# Fitting a helical minibinder to a MafI immunity protein

How do you cover a greasy patch that has negative charges all around it? This site on a MafI family immunity protein from Pseudomonadota mixes aromatic and aliphatic side chains, which favor burial, with carboxylates, which need water or a polar partner. Our 91-residue minibinder has to accommodate both.

Target sequence: MFANRIREFGKAFEGRLEPFLLEGALDYINFNEEPLAFEILCEHICEYDVQLSQTEYDEAIALAKHMGLDVLDVPYKHLTSLIV

Starting binder: SIELERLSKMRAQIRERFLKIRGNRWTDKAEMRRAVNALLEEVDELIEESQEQIEIEEGKGGEDPELLQNFQRIHGMANFIRRDLQMMLAQ

The two are predicted to dock like this:
């Protein structure tokens, strides 16, 4: 259901995350594990201090909410500190 | 099917534990390795059992392709979790 949105979101991080980390997270989409894929991707964004635009942040929060993920919990609560 | 329901519960439990292990800030490497190895045992069981169900469904000649696909997805997810857990042990 969210596969295309998660892949499009992930595209923004080409060149900002090592390909292994990006692809490793997105691989879970292929097994119907879209929330898991997204959460791992966001963990990588936080772990490597990847700077986010406001637009990227807004999309991440929208995806998390739409998938029923807790935006007040790790890793999502730390994304606000990455907005530039 | 009863088998899909059971393996789906294993999948859900493994997913939850995997996310907890990844989200934990480990200060004790031995404790981390014990948790990872314990989860690997469950993951290996899920891989083995889902593979058995795949072989059973393939032997039926595609009678229930949605059921086969569900077992394949569980098997694939379990293999990728295994990969990621093994990488944690290598660090």
């Amino acid at each position: 259901m969210f596969a295309n949105r998660i892949r499009e979101f992930g595209k923004a991080f080409e060149g900002r995350l090592e390909p292994f980390l990006l692809e490793g997270a997105l691989d879970y989409i292929n097994f119907n594990e879209e929330p898991l894929a997204f959460e791992i991707l966001c963990e990588h964004i936080c772990e490597y201090d990847v700077q986010l635009s406001q637009t990227e942040y807004d999309e991440a929060i929208a995806l998390a909410k739409h998938m029923g993920l807790d935006v007040l919990d790790v890793p999502y609560k730390h994304l606000t500190s990455l907005i530039v | 099917s009863i088998e899909l329901e059971r393996l789906s519960k294993m999948r859900a439990q493994i997913r939850e534990r995997f996310l907890k292990i990844r989200g934990n800030r480990w200060t004790d490497k031995a404790e981390m390795r014990r948790a990872v190895n314990a989860l690997l045992e469950e993951v290996d069981e899920l891989i083995e059992e889902s593979q058995e169900q795949i072989e059973i469904e393939e032997g039926k000649g595609g009678e229930d392709p949605e059921l086969l696909q569900n077992f394949q997805r569980i098997h694939g997810m379990a293999n990728f979790i295994r990969r990621d857990l093994q990488m944690m042990l290598a660090q």

Helix 1 of the binder faces the target's Glu33, Leu36, Glu39, Ile40 and Glu43, while helix 3 lies along its Phe20, Asp27, Tyr28 and Phe31. Each round makes one swap in the working design, the best binder so far, and is judged against it. Every structure and binding effect here is computed, not measured.

## Round 1: F18V

In the presence of F18V, predicted binding appears greatly diminished. Phe18, on binder helix 1, rests against the target's Leu36, and with valine there the model finds no reliable way to dock the binder. Valine is also hydrophobic, but probably too short to fill the ring's space.

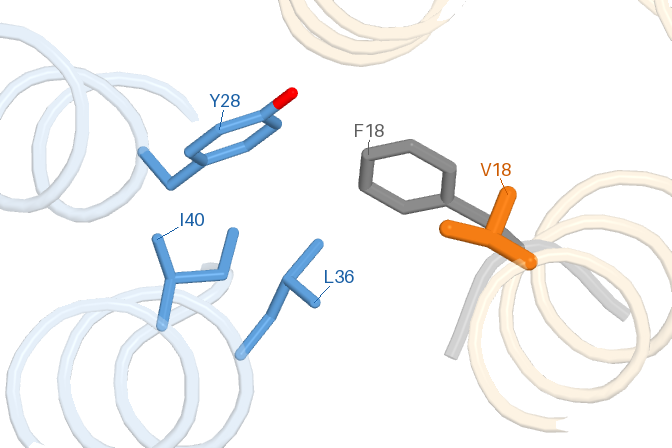
F18V overlaid on the earlier pose, with the old side chain gray, the new one orange, and target Tyr28, Leu36 and Ile40 blue. These views use one predicted model apiece and draw its polar contacts as dashes; the discussion ignores those that don't recur across predictions.

## Round 2: D84W

From what the model says, D84W likely diminishes binding sharply. Asp84, on binder helix 3, hydrogen-bonds to the target's Tyr28, whereas the tryptophan variant has no convincing placement. The lost bond, the added bulk or both could be responsible.

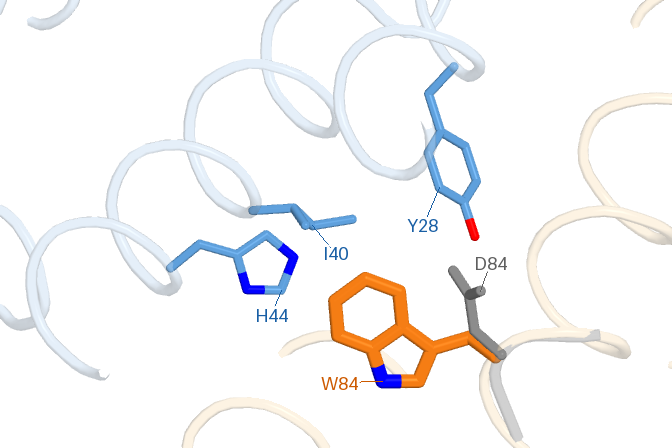
D84W overlaid on the earlier pose, with target Tyr28, Ile40 and His44.

## Round 3: R22V

Provided R22V is present, the binder's hold is predicted to tighten. Arg22, on helix 1, touches the target's Ile40 and forms a salt bridge with its Glu43, while valine only grazes Glu43. Elsewhere, binder Arg15 gains contact with target Leu36, binder Phe18 moves from Leu36 to Ile40, and binder Met77 meets target Tyr28.

An exposed salt bridge is often worth little, and the rearranged packing may more than repay its loss. R22V joins the working design.

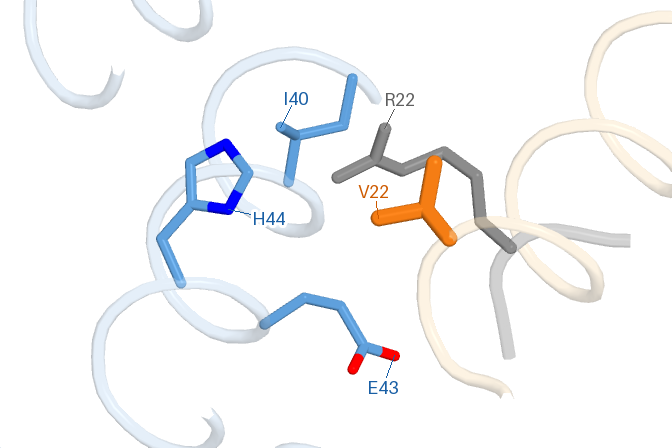
R22V beside target Ile40, Glu43 and His44.

## Round 4: I81F

With I81F present, modelled binding appears much weaker. Ile81, on helix 3, meets the target's Tyr28 through packing and a backbone hydrogen bond. Phenylalanine keeps the packing and reaches target Leu36, but loses the bond.

Binder Met77 picks up target Phe31, yet binder Arg11 stops packing against Glu33, and binder Arg73 leaves Phe31 and Asn32. The larger ring may be nudging the interface out of register, so Ile81 stays.

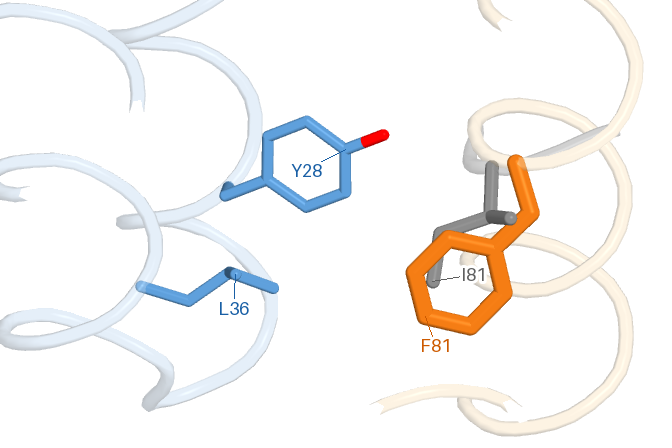
I81F beside target Tyr28 and Leu36.

## Round 5: G76S

According to the model, G76S likely causes a large drop in binding. Gly76, on helix 3, only brushes the target's Phe31, and the serine variant cannot be placed with confidence. So faint a contact does not explain the result, though glycine may leave room that even a small side chain would crowd.

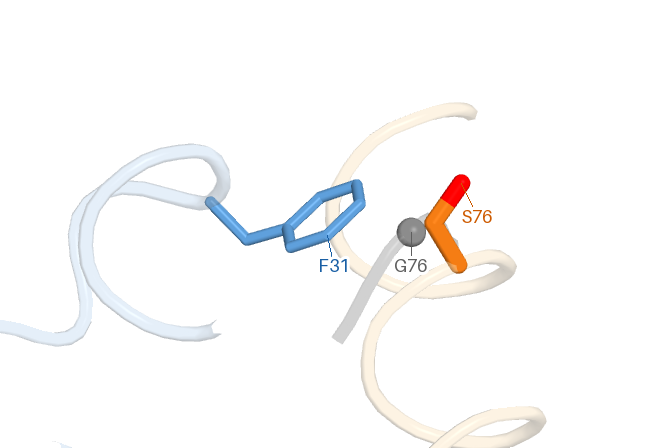
G76S beside target Phe31.

## Round 6: M77R

Once M77R is in place, the binder's hold is expected to loosen greatly. Met77, on helix 3, lies against the target's Tyr28 and Glu33, and arginine yields no dependable complex. A positive charge near glutamate sounds attractive, but this spot may be too enclosed for a large group that is costly to strip of water.

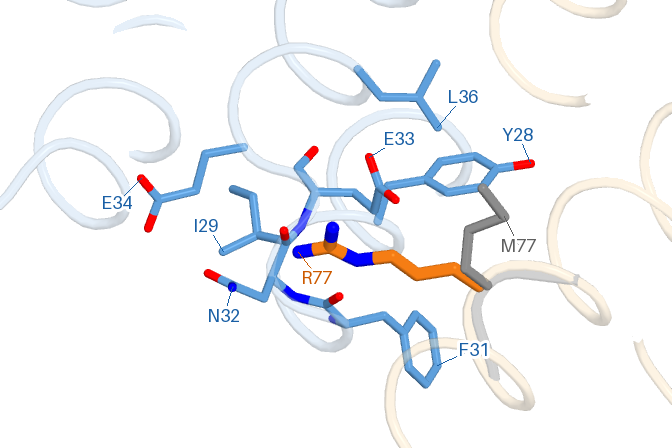
M77R overlaid on the earlier pose, with target residues including Tyr28, Phe31, Glu33 and Leu36.

## Round 7: M77A

In the presence of M77A, computed binding appears far weaker. Where methionine packs against the target's Tyr28 and Glu33, alanine only skims them and Phe31. Binder Phe18 regains target Leu36, but binder Arg11 and Arg73 lose their packing against Glu33 and Asn32, respectively. Together with round 6, this suggests that position 77 needs a side chain both long and uncharged.

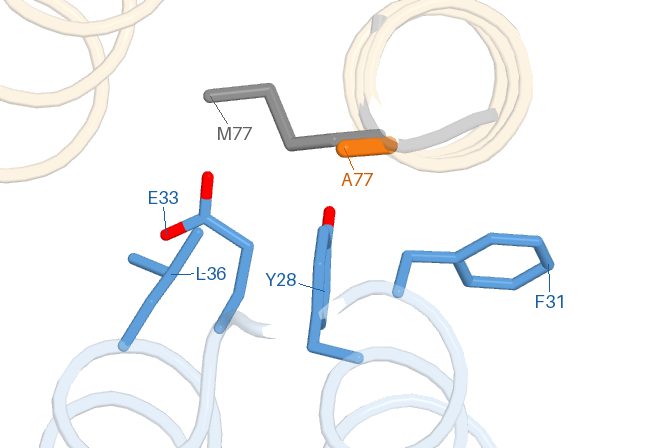
M77A beside target Tyr28, Phe31, Glu33 and Leu36.

## Round 8: R11S

From what the model says, R11S likely diminishes binding severely. Arg11, on helix 1, hydrogen-bonds to the target backbone at Phe31 and Asn32, and both lies along Glu33 and pairs with its charge. Serine makes no lasting contact, presumably because it lacks arginine's reach, charge and multiple hydrogen-bond donors.

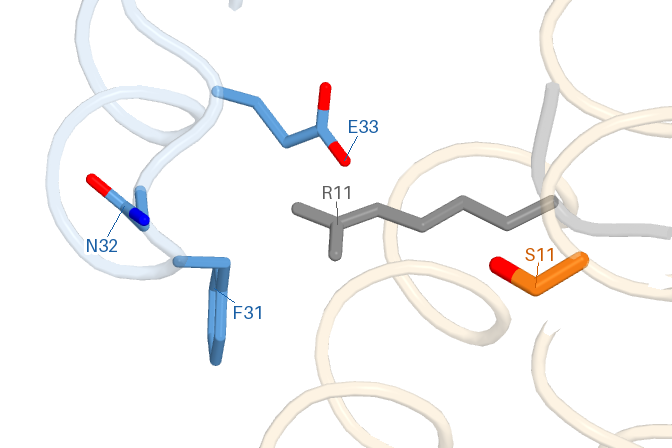
R11S beside target Phe31, Asn32 and Glu33.

## Round 9: F80V

Provided F80V is present, the predicted hold tightens. Phe80, on helix 3, sits against the target's Asp27, Tyr28 and Phe31, and valine still touches all three. The backbone hydrogen bonds from binder positions 80 and 81 to Tyr28 disappear, as does Met77's contact with that ring, while binder Val22 gains target Ile40.

The contacts alone do not explain the improvement, but a smaller side chain may fit more comfortably among the target's rings. F80V is carried forward with R22V.

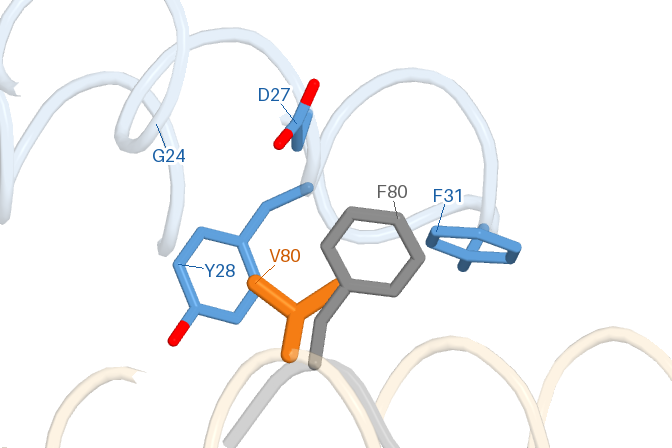
F80V beside target Gly24, Asp27, Tyr28 and Phe31.

## Round 10: D84A

With D84A present, predicted binding appears sharply reduced. Alanine cannot make binder Asp84's hydrogen bond to target Tyr28, and no trustworthy binding arrangement emerges. Bulk cannot be blamed this time, which points to the carboxylate itself as important.

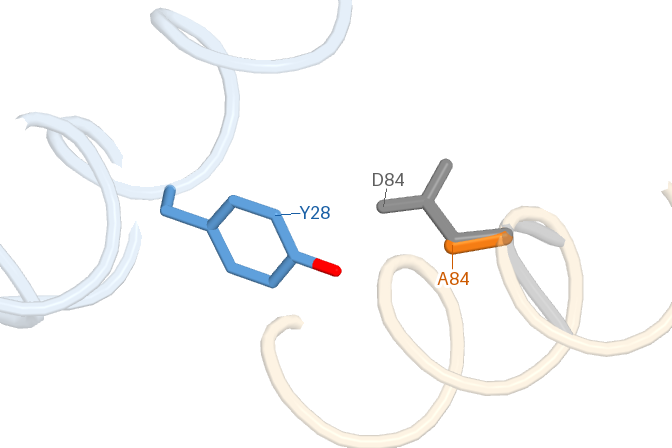
D84A overlaid on the earlier pose, with target Tyr28.

## Round 11: R73L

The model indicates that R73L likely enhances binding. Arg73, on helix 3, contacts the target's Phe31 and Asn32. Leucine keeps only Phe31, and binder Val80 loses touch with target Asp27. A nonpolar side chain may simply be a better partner for that phenyl ring, covering it without bringing a charge along. R73L enters the working design.

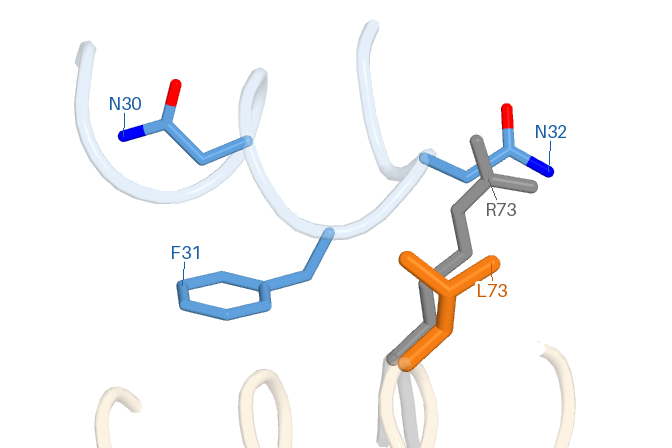
R73L beside target Asn30, Phe31 and Asn32.

## Round 12: R83T

With R83T in place, the binder's hold is expected to loosen. Arg83, on helix 3, forms a salt bridge with the target's Asp27 and a hydrogen bond to its Gly24 backbone. Threonine, short and neutral, has no consistent partner. Unlike in round 3, no new packing turns up to offset the missing arginine.

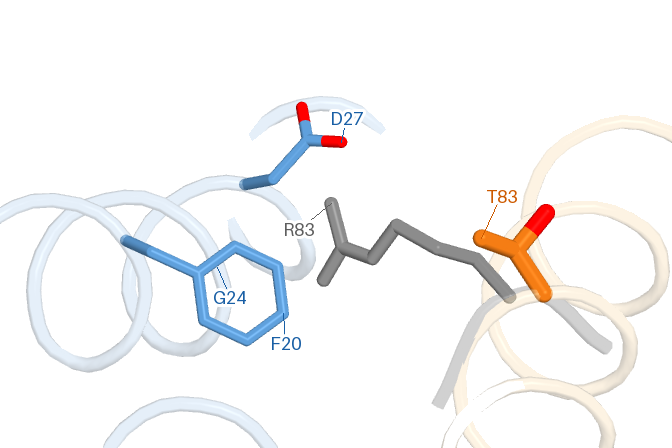
R83T beside target Phe20, Gly24 and Asp27.

## Round 13: L73F

In the presence of L73F, modelled binding appears essentially unaffected. Binder Leu73 touches target Phe31, and phenylalanine touches both Phe31 and Asn32. Arginine reaches the same pair yet fares worse than leucine, so nonpolar character seems to matter more than the added contact. The working design keeps leucine.

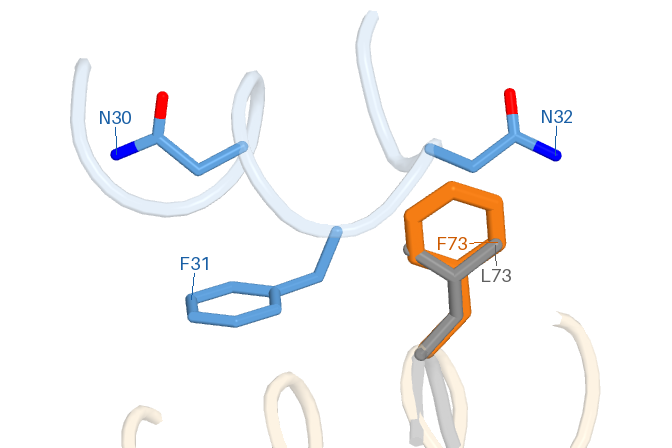
L73F beside target Asn30, Phe31 and Asn32.

## Round 14: D84Y

By the model's account, D84Y likely weakens binding a great deal. Binder Asp84's bond to target Tyr28 again gives way to a complex with no reliable geometry. Tyrosine can form hydrogen bonds, but its hydroxyl is neutral and sits much farther out. All three replacements suggest a preference for a short, charged acceptor.

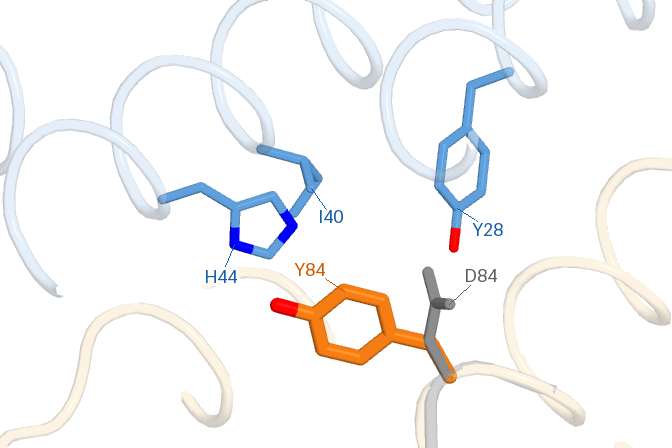
D84Y overlaid on the earlier pose, with target Tyr28, Ile40 and His44.

## Round 15: L19F

Provided L19F is present, the hold is predicted to loosen. Leu19, on helix 1, nestles against the target's Leu36, Glu39 and Ile40. Phenylalanine keeps Glu39 but trades the other two for target Pro75, while binder Arg15 adds packing against Glu33. The ring seems to suit the Leu36 and Ile40 patch less well, and leucine stays.

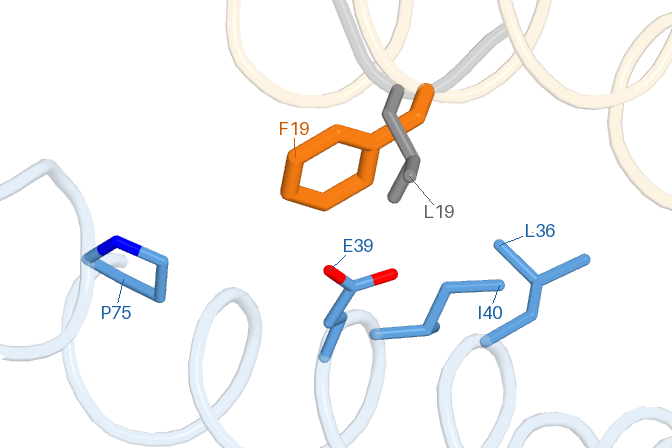
L19F beside target Leu36, Glu39, Ile40 and Pro75.

## Round 16: M87I

With M87I present, computed binding appears about the same. Met87, on helix 3, leans on the target's Phe20, whereas isoleucine makes no persistent contact. That interaction probably contributes little, and the working design retains methionine.

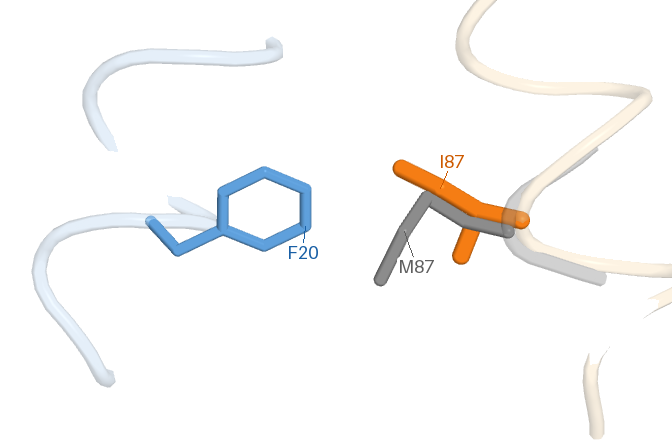
M87I beside target Phe20.

## The design with R22V, F80V and R73L

The best design carries these three swaps. Its predicted binding is far better than the starting binder's, and its interface is modelled with confidence.

Final binder: SIELERLSKMRAQIRERFLKIVGNRWTDKAEMRRAVNALLEEVDELIEESQEQIEIEEGKGGEDPELLQNFQLIHGMANVIRRDLQMMLAQ

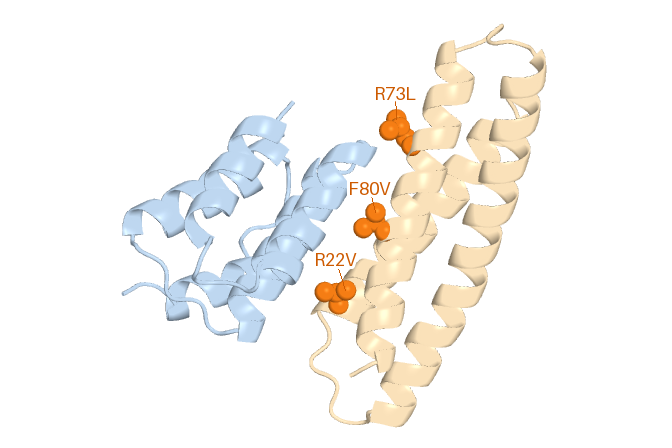
The whole final complex, with the target pale blue, the binder pale orange, and the side chains changed by R22V, R73L and F80V as orange spheres.

## What this target wants

The predictions favor a few well-placed polar anchors. Binder Arg11 pairs with target Glu33, binder Arg83 with target Asp27 and the Gly24 backbone, and binder Asp84 with target Tyr28. Binder Arg15 also pairs with Glu33, though no swap tests it.

Between these anchors, they favor nonpolar side chains of a fitting size. On helix 1, Phe18 and Leu19 cover the target's Leu36 and Ile40, with a compact Val22 alongside. On helix 3, Val80 and Ile81 meet target Tyr28, leucine or phenylalanine at 73 covers target Phe31, and a long, neutral Met77 lies against target Glu33. Position 87 accepts methionine or isoleucine.

In the binder, the predictions argue against replacing Asp84, shortening Arg11, Phe18, Met77 or Arg83, putting arginine at 22, 73 or 77, and enlarging Gly76. They also disfavor phenylalanine at 19, 80 and 81, where smaller branched side chains do better.